Mutating a nanobody against an acyl carrier protein

The starting design is a 122-residue nanobody set against a largely helical face of its target, an acyl carrier protein from Actinomycetes.

Target sequence: MDTSQEAIARWCQEYVAELLEVPASSLGLDTDFDKLGIDSALAVSLLMEVEERYDVDLSPETLFENPNLNAVAAYLHEQLRQRVAP

Starting design: QVQLVETGGGLVQPGGSLRLSCTASGFIIRDAIMYWVRQAPGKGLEWLSGIVGEEAKTSYARSVKGRFTISRDNAKNTLYLQMNSLQPDDTAVYFCVKVDLDLGSGSIPYYWGQGTQVTVSS

Predicted starting complex, target first:
Amino acid sequence: MDTSQEAIARWCQEYVAELLEVPASSLGLDTDFDKLGIDSALAVSLLMEVEERYDVDLSPETLFENPNLNAVAAYLHEQLRQRVAP
Amino acid sequence: QVQLVETGGGLVQPGGSLRLSCTASGFIIRDAIMYWVRQAPGKGLEWLSGIVGEEAKTSYARSVKGRFTISRDNAKNTLYLQMNSLQPDDTAVYFCVKVDLDLGSGSIPYYWGQGTQVTVSS
């Protein structure tokens, strides 16, 4: 499983695009979730899917500090790197 | 006026099953972010499961995956937790929680029921 920030961001982009029924390329990676038309339930659904896929613990508060696809990807990438380094 | 009322707790023997219910009022559960959380004696809060939005995306903590099932009945505005293969370390107060995420304001109010006690003991 590719855990680079770019790979995580693309996977999240494709997940959200599927739920919104739009092309993934139409979803700007640096566009805030509320401007993408993503409601709170969909944003939490993304977090839940990410938690399951990458086996991490996230909270809804993560969405405030990381309000776009790249920010979530960067945060997740850092969490995964910290898991390996004691 | 968000209200959550848990029922269905009780005493059960190891290996047994219980179904918890949470009746919601003041909002529509179909569109909500809903969690089950427990607190065992001498421990902090442990998130167990969530069900989110119209598509009913579900997720589970690893400690309960395969044994617990979250579900809802939108017509009754009620959330459920089916608990199978219960063991003594599942003994806890179980809470139904509504998460009210507001992306625009940066606040996340959590609304809690009063909890229902589950005791697994021979």

Every structure and binding outcome here is a computer prediction, with nothing measured. Numbering runs sequentially along each chain, without an antibody scheme.

Binder I33 in CDR1 and V52, K57 and S59 in CDR2 cover the target helix running from S40 to E52. In CDR3, L101 hydrogen-bonds through its backbone to target S40, while L101, L103, I108 and Y110 share the target patch of P60, E61, L63 and F64. Binder K57, R62 and K65 supply salt bridges. Each candidate is made from, and compared with, the best design so far, called the incumbent.

Problem. How would you describe the impact of G106R on binding?

Solution. Positive, by prediction, and the mutation is kept. The CDR3 glycine only grazes target F64. Arginine lies against that residue, hydrogen-bonds to its backbone and forms a salt bridge with target E65. A long side chain with a charged tip plausibly suits this aromatic and acidic pair, outweighing the loss of binder Y110's hydrogen bond to target E61.

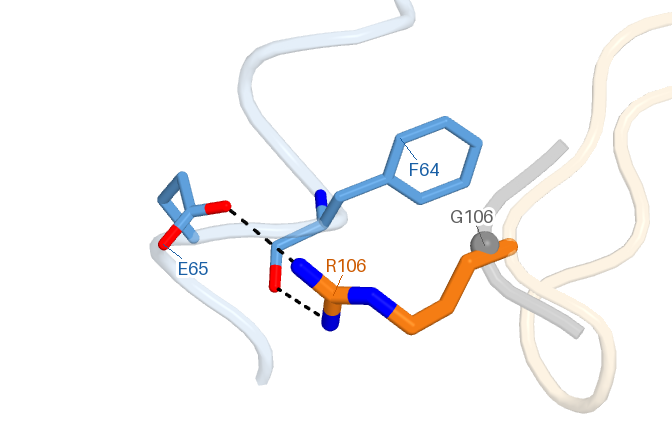
G106R beside target F64 and E65, with the old residue gray, the new one orange and the target's residues blue. Each close-up shows one of several predicted models, with close polar atoms joined by dashes; the text goes by what most predictions agree on, which may be fewer bonds.

Problem. Will the target be bound less tightly after K57L/S107E?

Solution. Yes, less tightly, the prediction says. In the incumbent, K57 forms salt bridges with target E49 and E52, which leucine cannot do, and S107 in CDR3 skims target F64. Removing positive charge and adding negative charge may both hurt on an acidic surface, but the candidate cannot be placed reliably enough to check.

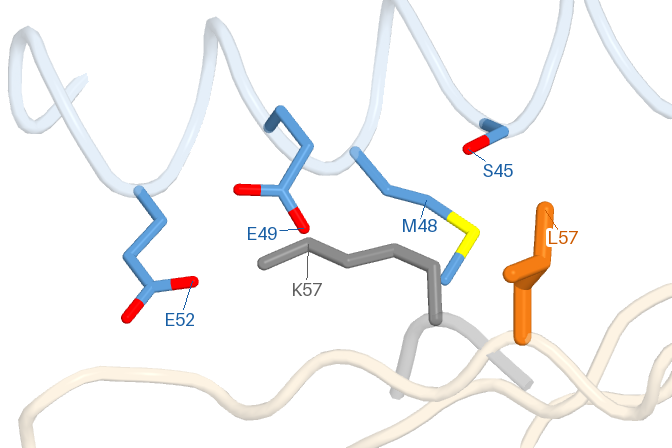
K57L with target S45, M48, E49 and E52.

Problem. Does I33V/P109F weaken or strengthen the binder's grip?

Solution. It strengthens the predicted grip, and both mutations join the incumbent. Valine touches target A41 and V44 just as isoleucine does, and CDR3 position 109 has no lasting contact either way. Elsewhere, binder L101 gains target P60 and L103 gains target F33 and I38, although two salt bridges go, including R106's. Better CDR3 packing may explain the gain, but neither mutation can be credited alone.

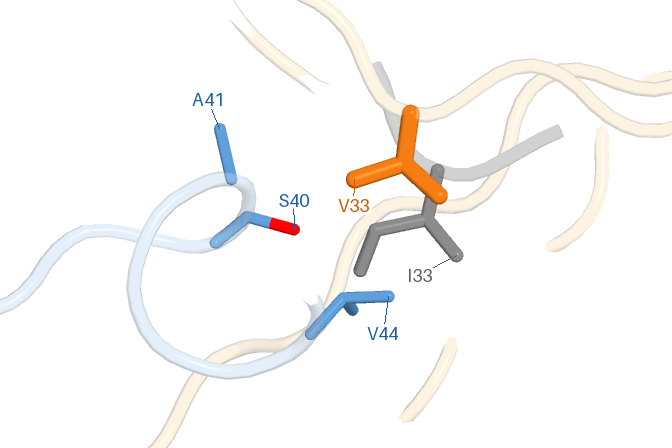
I33V with target S40, A41 and V44.

Problem. Statement: V52L would impair recognition of the target. True?

Solution. True, recognition is predicted to suffer. Leucine retains target V44, S45 and M48 but loses A41, and nearby binder K57 loses its salt bridge to target E52. The longer side chain may fit this helix less neatly than compact valine.

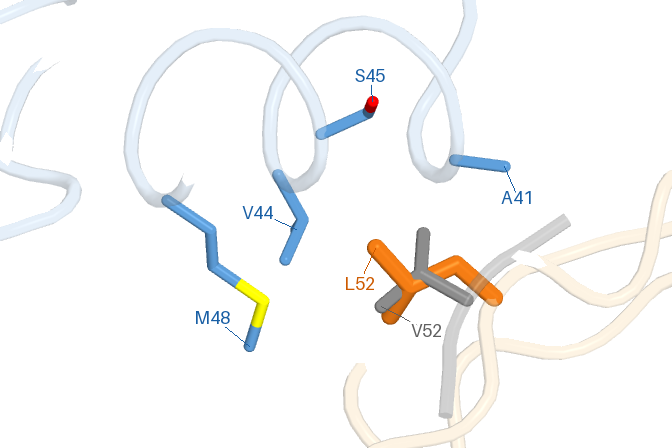
V52L with target A41, V44, S45 and M48.

Problem. Is the G50W/I108W candidate worse at binding than the incumbent?

Solution. Yes, it is predicted to be far worse. Beforehand, G50 in CDR2 just reaches target M48, and I108 rests on target P60 and F64. Two tryptophans may overcrowd the interface, though no dependable structure emerges to show it.

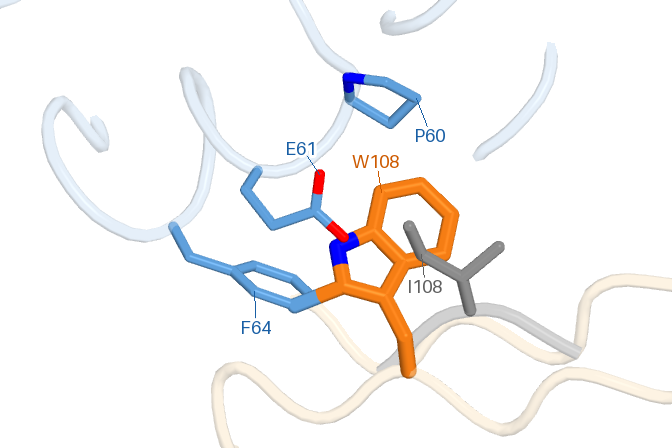
I108W with target P60, E61 and F64.

Problem. What is the impact of I108Y on binding?

Solution. Negative, according to the prediction. Tyrosine keeps target F64 and adds a hydrogen bond to target E61, but gives up target P60. A polar bond that competes with water may not repay the aliphatic packing it replaces.

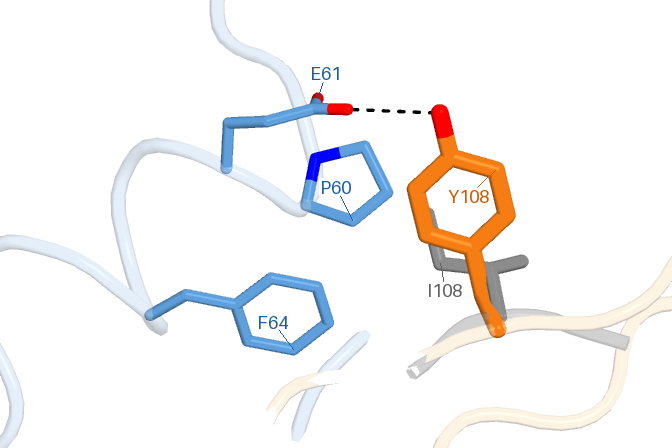
I108Y with target P60, E61 and F64.

Problem. Will the target be held less tightly after V99S/L103I?

Solution. Yes, a looser hold is expected. Binder L103 touches target F33, I38, L63 and F64, whereas isoleucine keeps only F33 and L63. Serine at CDR3 position 99 loses valine's faint contact with target S40. Polar bonds to target E61 and E65 return without rescuing the candidate, suggesting that the lost packing matters more.

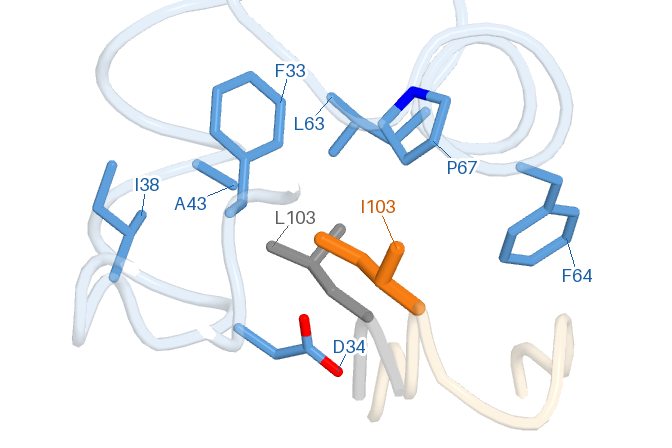
L103I with target residues including F33, I38, L63 and F64.

Problem. Could you advise whether E55Y/R106L weakens or strengthens the grip?

Solution. It weakens the modelled grip. Tyrosine at CDR2 position 55 meets target L19 as glutamate does. Leucine at 106 stays on target F64 but cannot hydrogen-bond to its backbone. That is the visible loss, although the bulkier tyrosine could also be responsible.

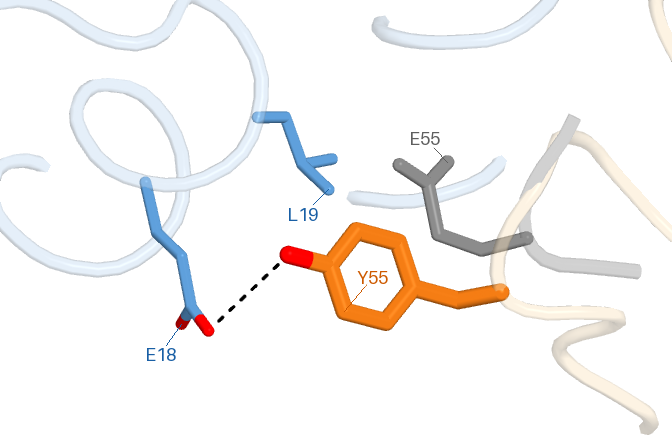
E55Y with target E18 and L19.

Problem. Statement: S59L/L101I/G104Q would impair recognition. True?

Solution. Not true; predicted recognition stays about steady, and the incumbent remains. Binder position 59 still meets target M48, and I101 preserves the contacts of L101, including the bond to target S40, which uses the binder's backbone. In CDR3, Q104 settles against target D34 with no evident net benefit.

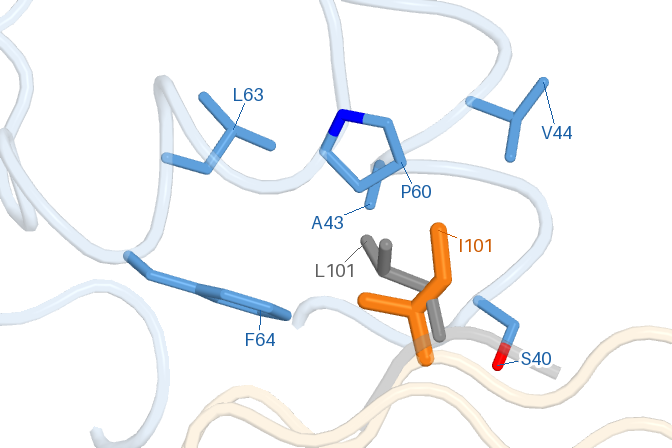
L101I with target residues including S40, P60 and F64.

Problem. Is the V33T candidate a poorer binder than the incumbent?

Solution. Yes, its computed binding is worse. Threonine keeps target V44 but loses A41. It resembles valine in shape, with a hydroxyl replacing a methyl, so this small hydrophobic patch probably prefers a nonpolar partner.

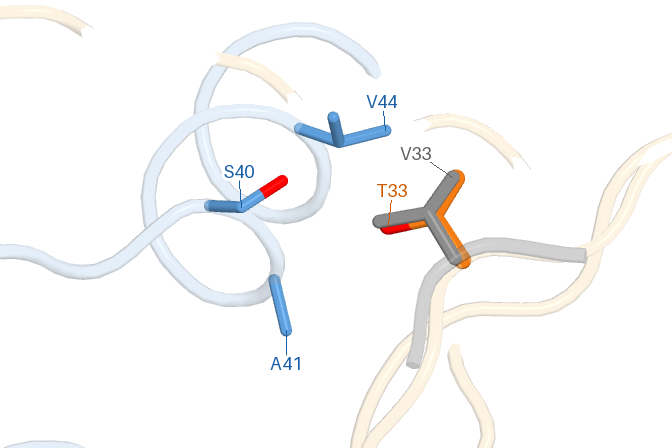
V33T with target S40, A41 and V44.

Problem. How would you describe the effect of G53F/V99N/S107W on binding?

Solution. Strongly negative, as modelled. The original residues only brush the target. Afterwards, F53 in CDR2 has no stable contact, N99 skims target V44 and P60, and W107 skims target F64. These contacts do not explain so large a drop; disturbed loop shapes are one possibility.

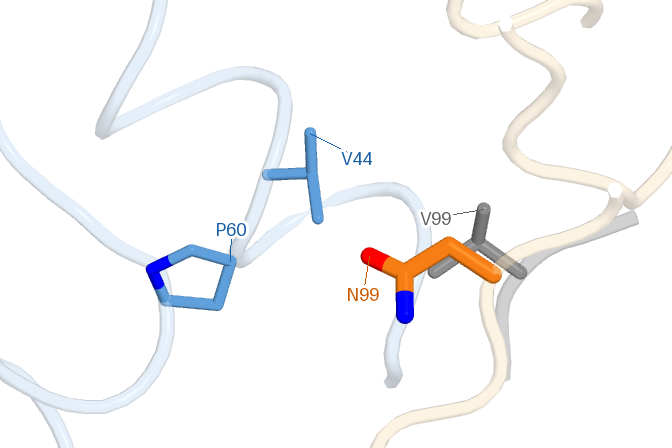
V99N with target V44 and P60.

Problem. Will the target be bound less tightly after V52P/D100R/R106S?

Solution. Yes, far less tightly by prediction. Binder P52 loses target A41, S106 loses the hydrogen bond to target F64, and CDR3 position 100 remains marginal beside target S40. Binder E55 and K57 also lose packing, so proline may distort CDR2, though its share is not isolated.

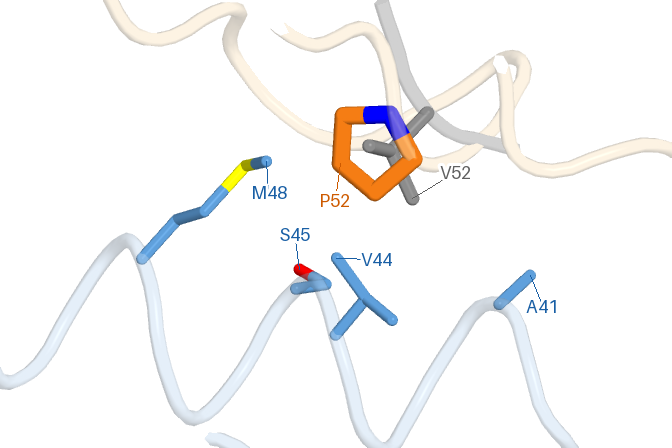
V52P with target A41, V44, S45 and M48.

Problem. Does R106E strengthen or weaken the grip?

Solution. Neither, the predicted grip is essentially unchanged, and arginine stays. Glutamate loses the backbone hydrogen bond but still lies on target F64. In this incumbent, where R106 has no salt bridge, packing seems to matter more than charge. The lost bond is therefore a doubtful explanation for E55Y/R106L.

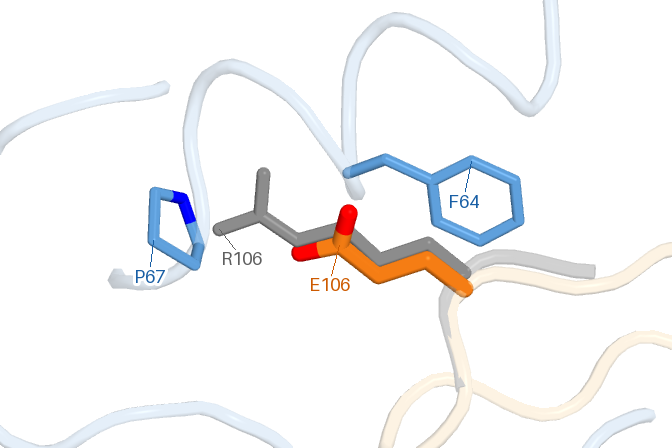
R106E with target F64 and P67.

Problem. Does the G50R/L101I/L103H candidate bind worse than the incumbent?

Solution. Yes, far worse in the prediction. R50 gains a salt bridge to target E51, but binder K57 loses its own to target E52. I101 lets go of target P60 and F64, while H103 trades target I38, L63 and F64 for D34. Since L101I was tolerated in another combination, bulk at 50 and polarity at 103 are the likelier causes.

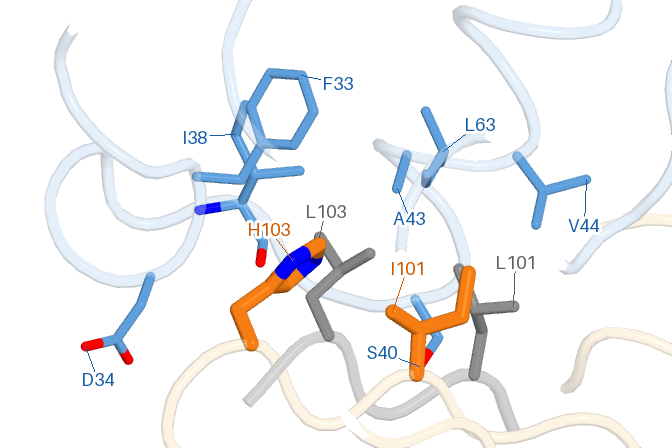
L103H and L101I with target residues including F33, D34, I38, S40 and L63.

Problem. Statement: V33I/E55H/G104A would impair recognition. True?

Solution. Not true; recognition is predicted to improve, and all three mutations are kept. I33 still meets target A41 and V44, H55 still meets target L19, and A104 has no persistent contact. Salt bridges return between binder R62 and target D57 and between binder R106 and target E65, while L103 leaves target F33 and I38. Fuller packing at 33 and one less negative charge could each help.

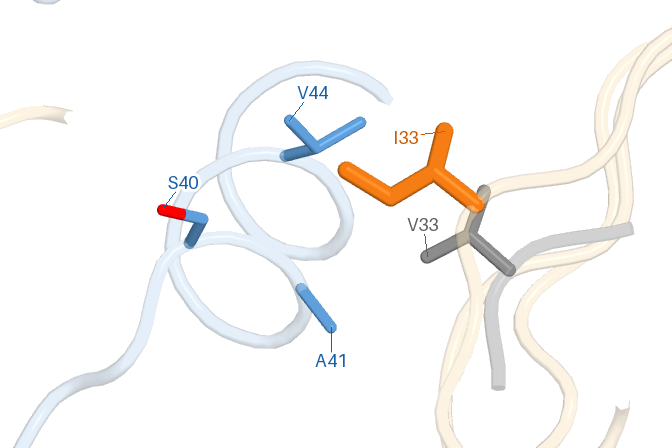
V33I with target S40, A41 and V44.

Problem. What impact does I33V have on binding when made alone?

Solution. A negative one, by computation. Valine keeps target A41 and V44, and binder L103 regains target F33 and I38, but R106 loses its salt bridge to target E65. This isolates a benefit of isoleucine in the present design. It also hints that P109F drove the earlier I33V/P109F gain, though the background differs.

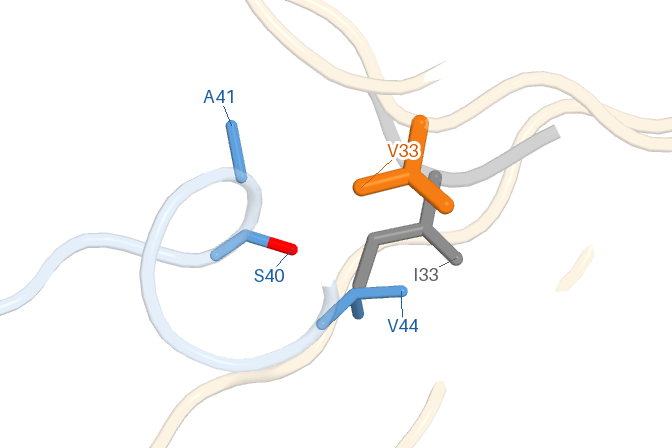
I33V with target S40, A41 and V44.

Problem. Will the target be held less tightly after H55G/D102H/S107E?

Solution. Yes, weaker binding is predicted. Glycine gives up the contact with target L19, while CDR3 positions 102 and 107 stay at the fringe of the interface. The missing side chain may be the cost, or perhaps E107 sits poorly near an acidic surface.

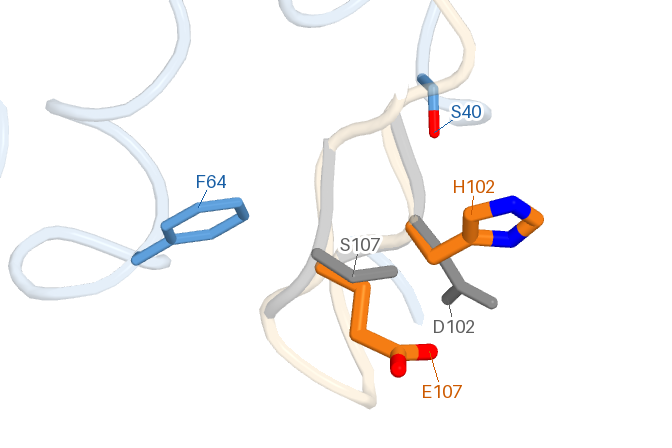
D102H and S107E with target S40 and F64.

Problem. Could you advise whether H55E/D102F/R106G weakens or strengthens the grip?

Solution. It greatly weakens the expected grip. Glycine at 106 forfeits the salt bridge to target E65 and nearly all contact with target F64. Binder E55 retains target L19, and F102 hardly reaches the target. Position 106 is the clearest suspect, but it is not tested alone here.

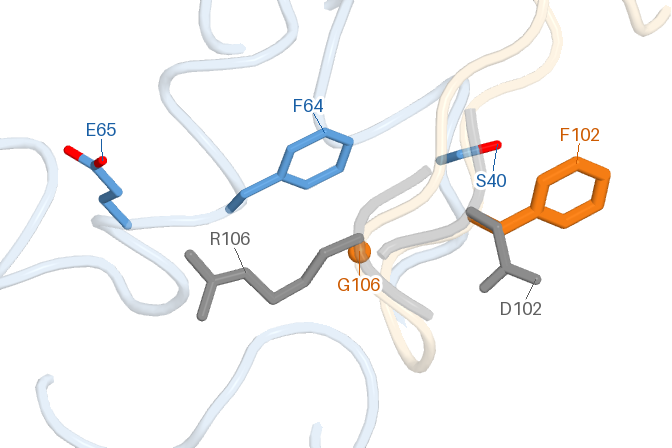
R106G and D102F with target S40, F64 and E65.

Problem. Is the H55E/R106G/F109P candidate worse at binding than the incumbent?

Solution. Yes, it is predicted to be far worse. These reversions leave only G104A distinguishing it from the start. Binder position 55 loses target L19, position 106 loses target F64 and E65, and L103 loses target L63. Position 109 has no steady contact in either form, so any effect there is probably indirect.

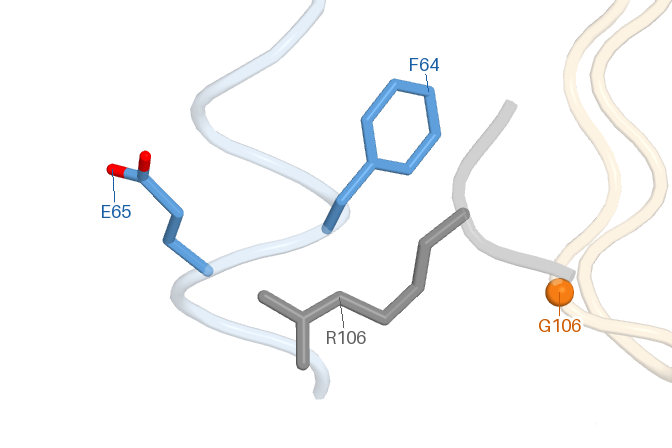
R106G with target F64 and E65.

The best design overall is the incumbent produced by V33I/E55H/G104A. It differs from the start by E55H/G104A/G106R/P109F and is predicted to bind far better, with a confidently modelled interface.

Final design: QVQLVETGGGLVQPGGSLRLSCTASGFIIRDAIMYWVRQAPGKGLEWLSGIVGEHAKTSYARSVKGRFTISRDNAKNTLYLQMNSLQPDDTAVYFCVKVDLDLASRSIFYYWGQGTQVTVSS

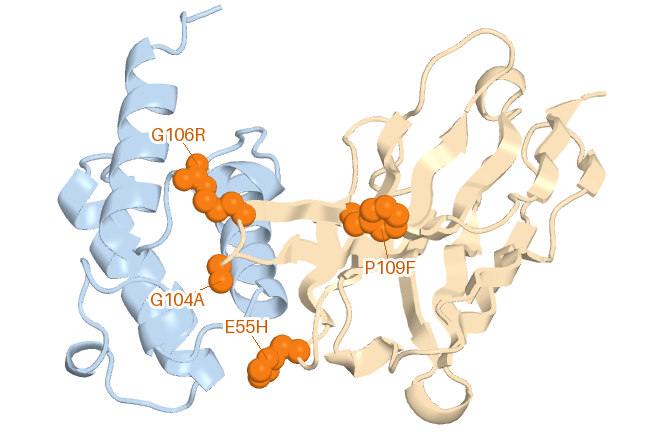
The final complex, with the target pale blue, the binder pale orange and side chains that differ from the start as orange spheres.

Against this target, the predictions favor moderately sized aliphatic residues at the center of the interface. Binder I33 and V52 cover target A41 and V44, leucine or perhaps isoleucine at 101 spans target S40, P60 and F64, L103 meets target L63, and I108 meets target F64. Around them, the favored design places H55 on target L19 and pairs positive charges with acidic patches: K57 with target E49 and E52, and R62 with target D55 and D57. Position 106 does best with a side chain long enough to lie on target F64, and arginine can also reach target E65. Binder A104 and F109 are retained, although their separate contributions are unresolved.

The predictions disfavor threonine at 33, leucine at 52, glycine at 106 and tyrosine at 108. With less certainty, because the mutations came in combination, they also argue against replacing K57 or L103, making V99 polar, and adding bulk at G50 or G53.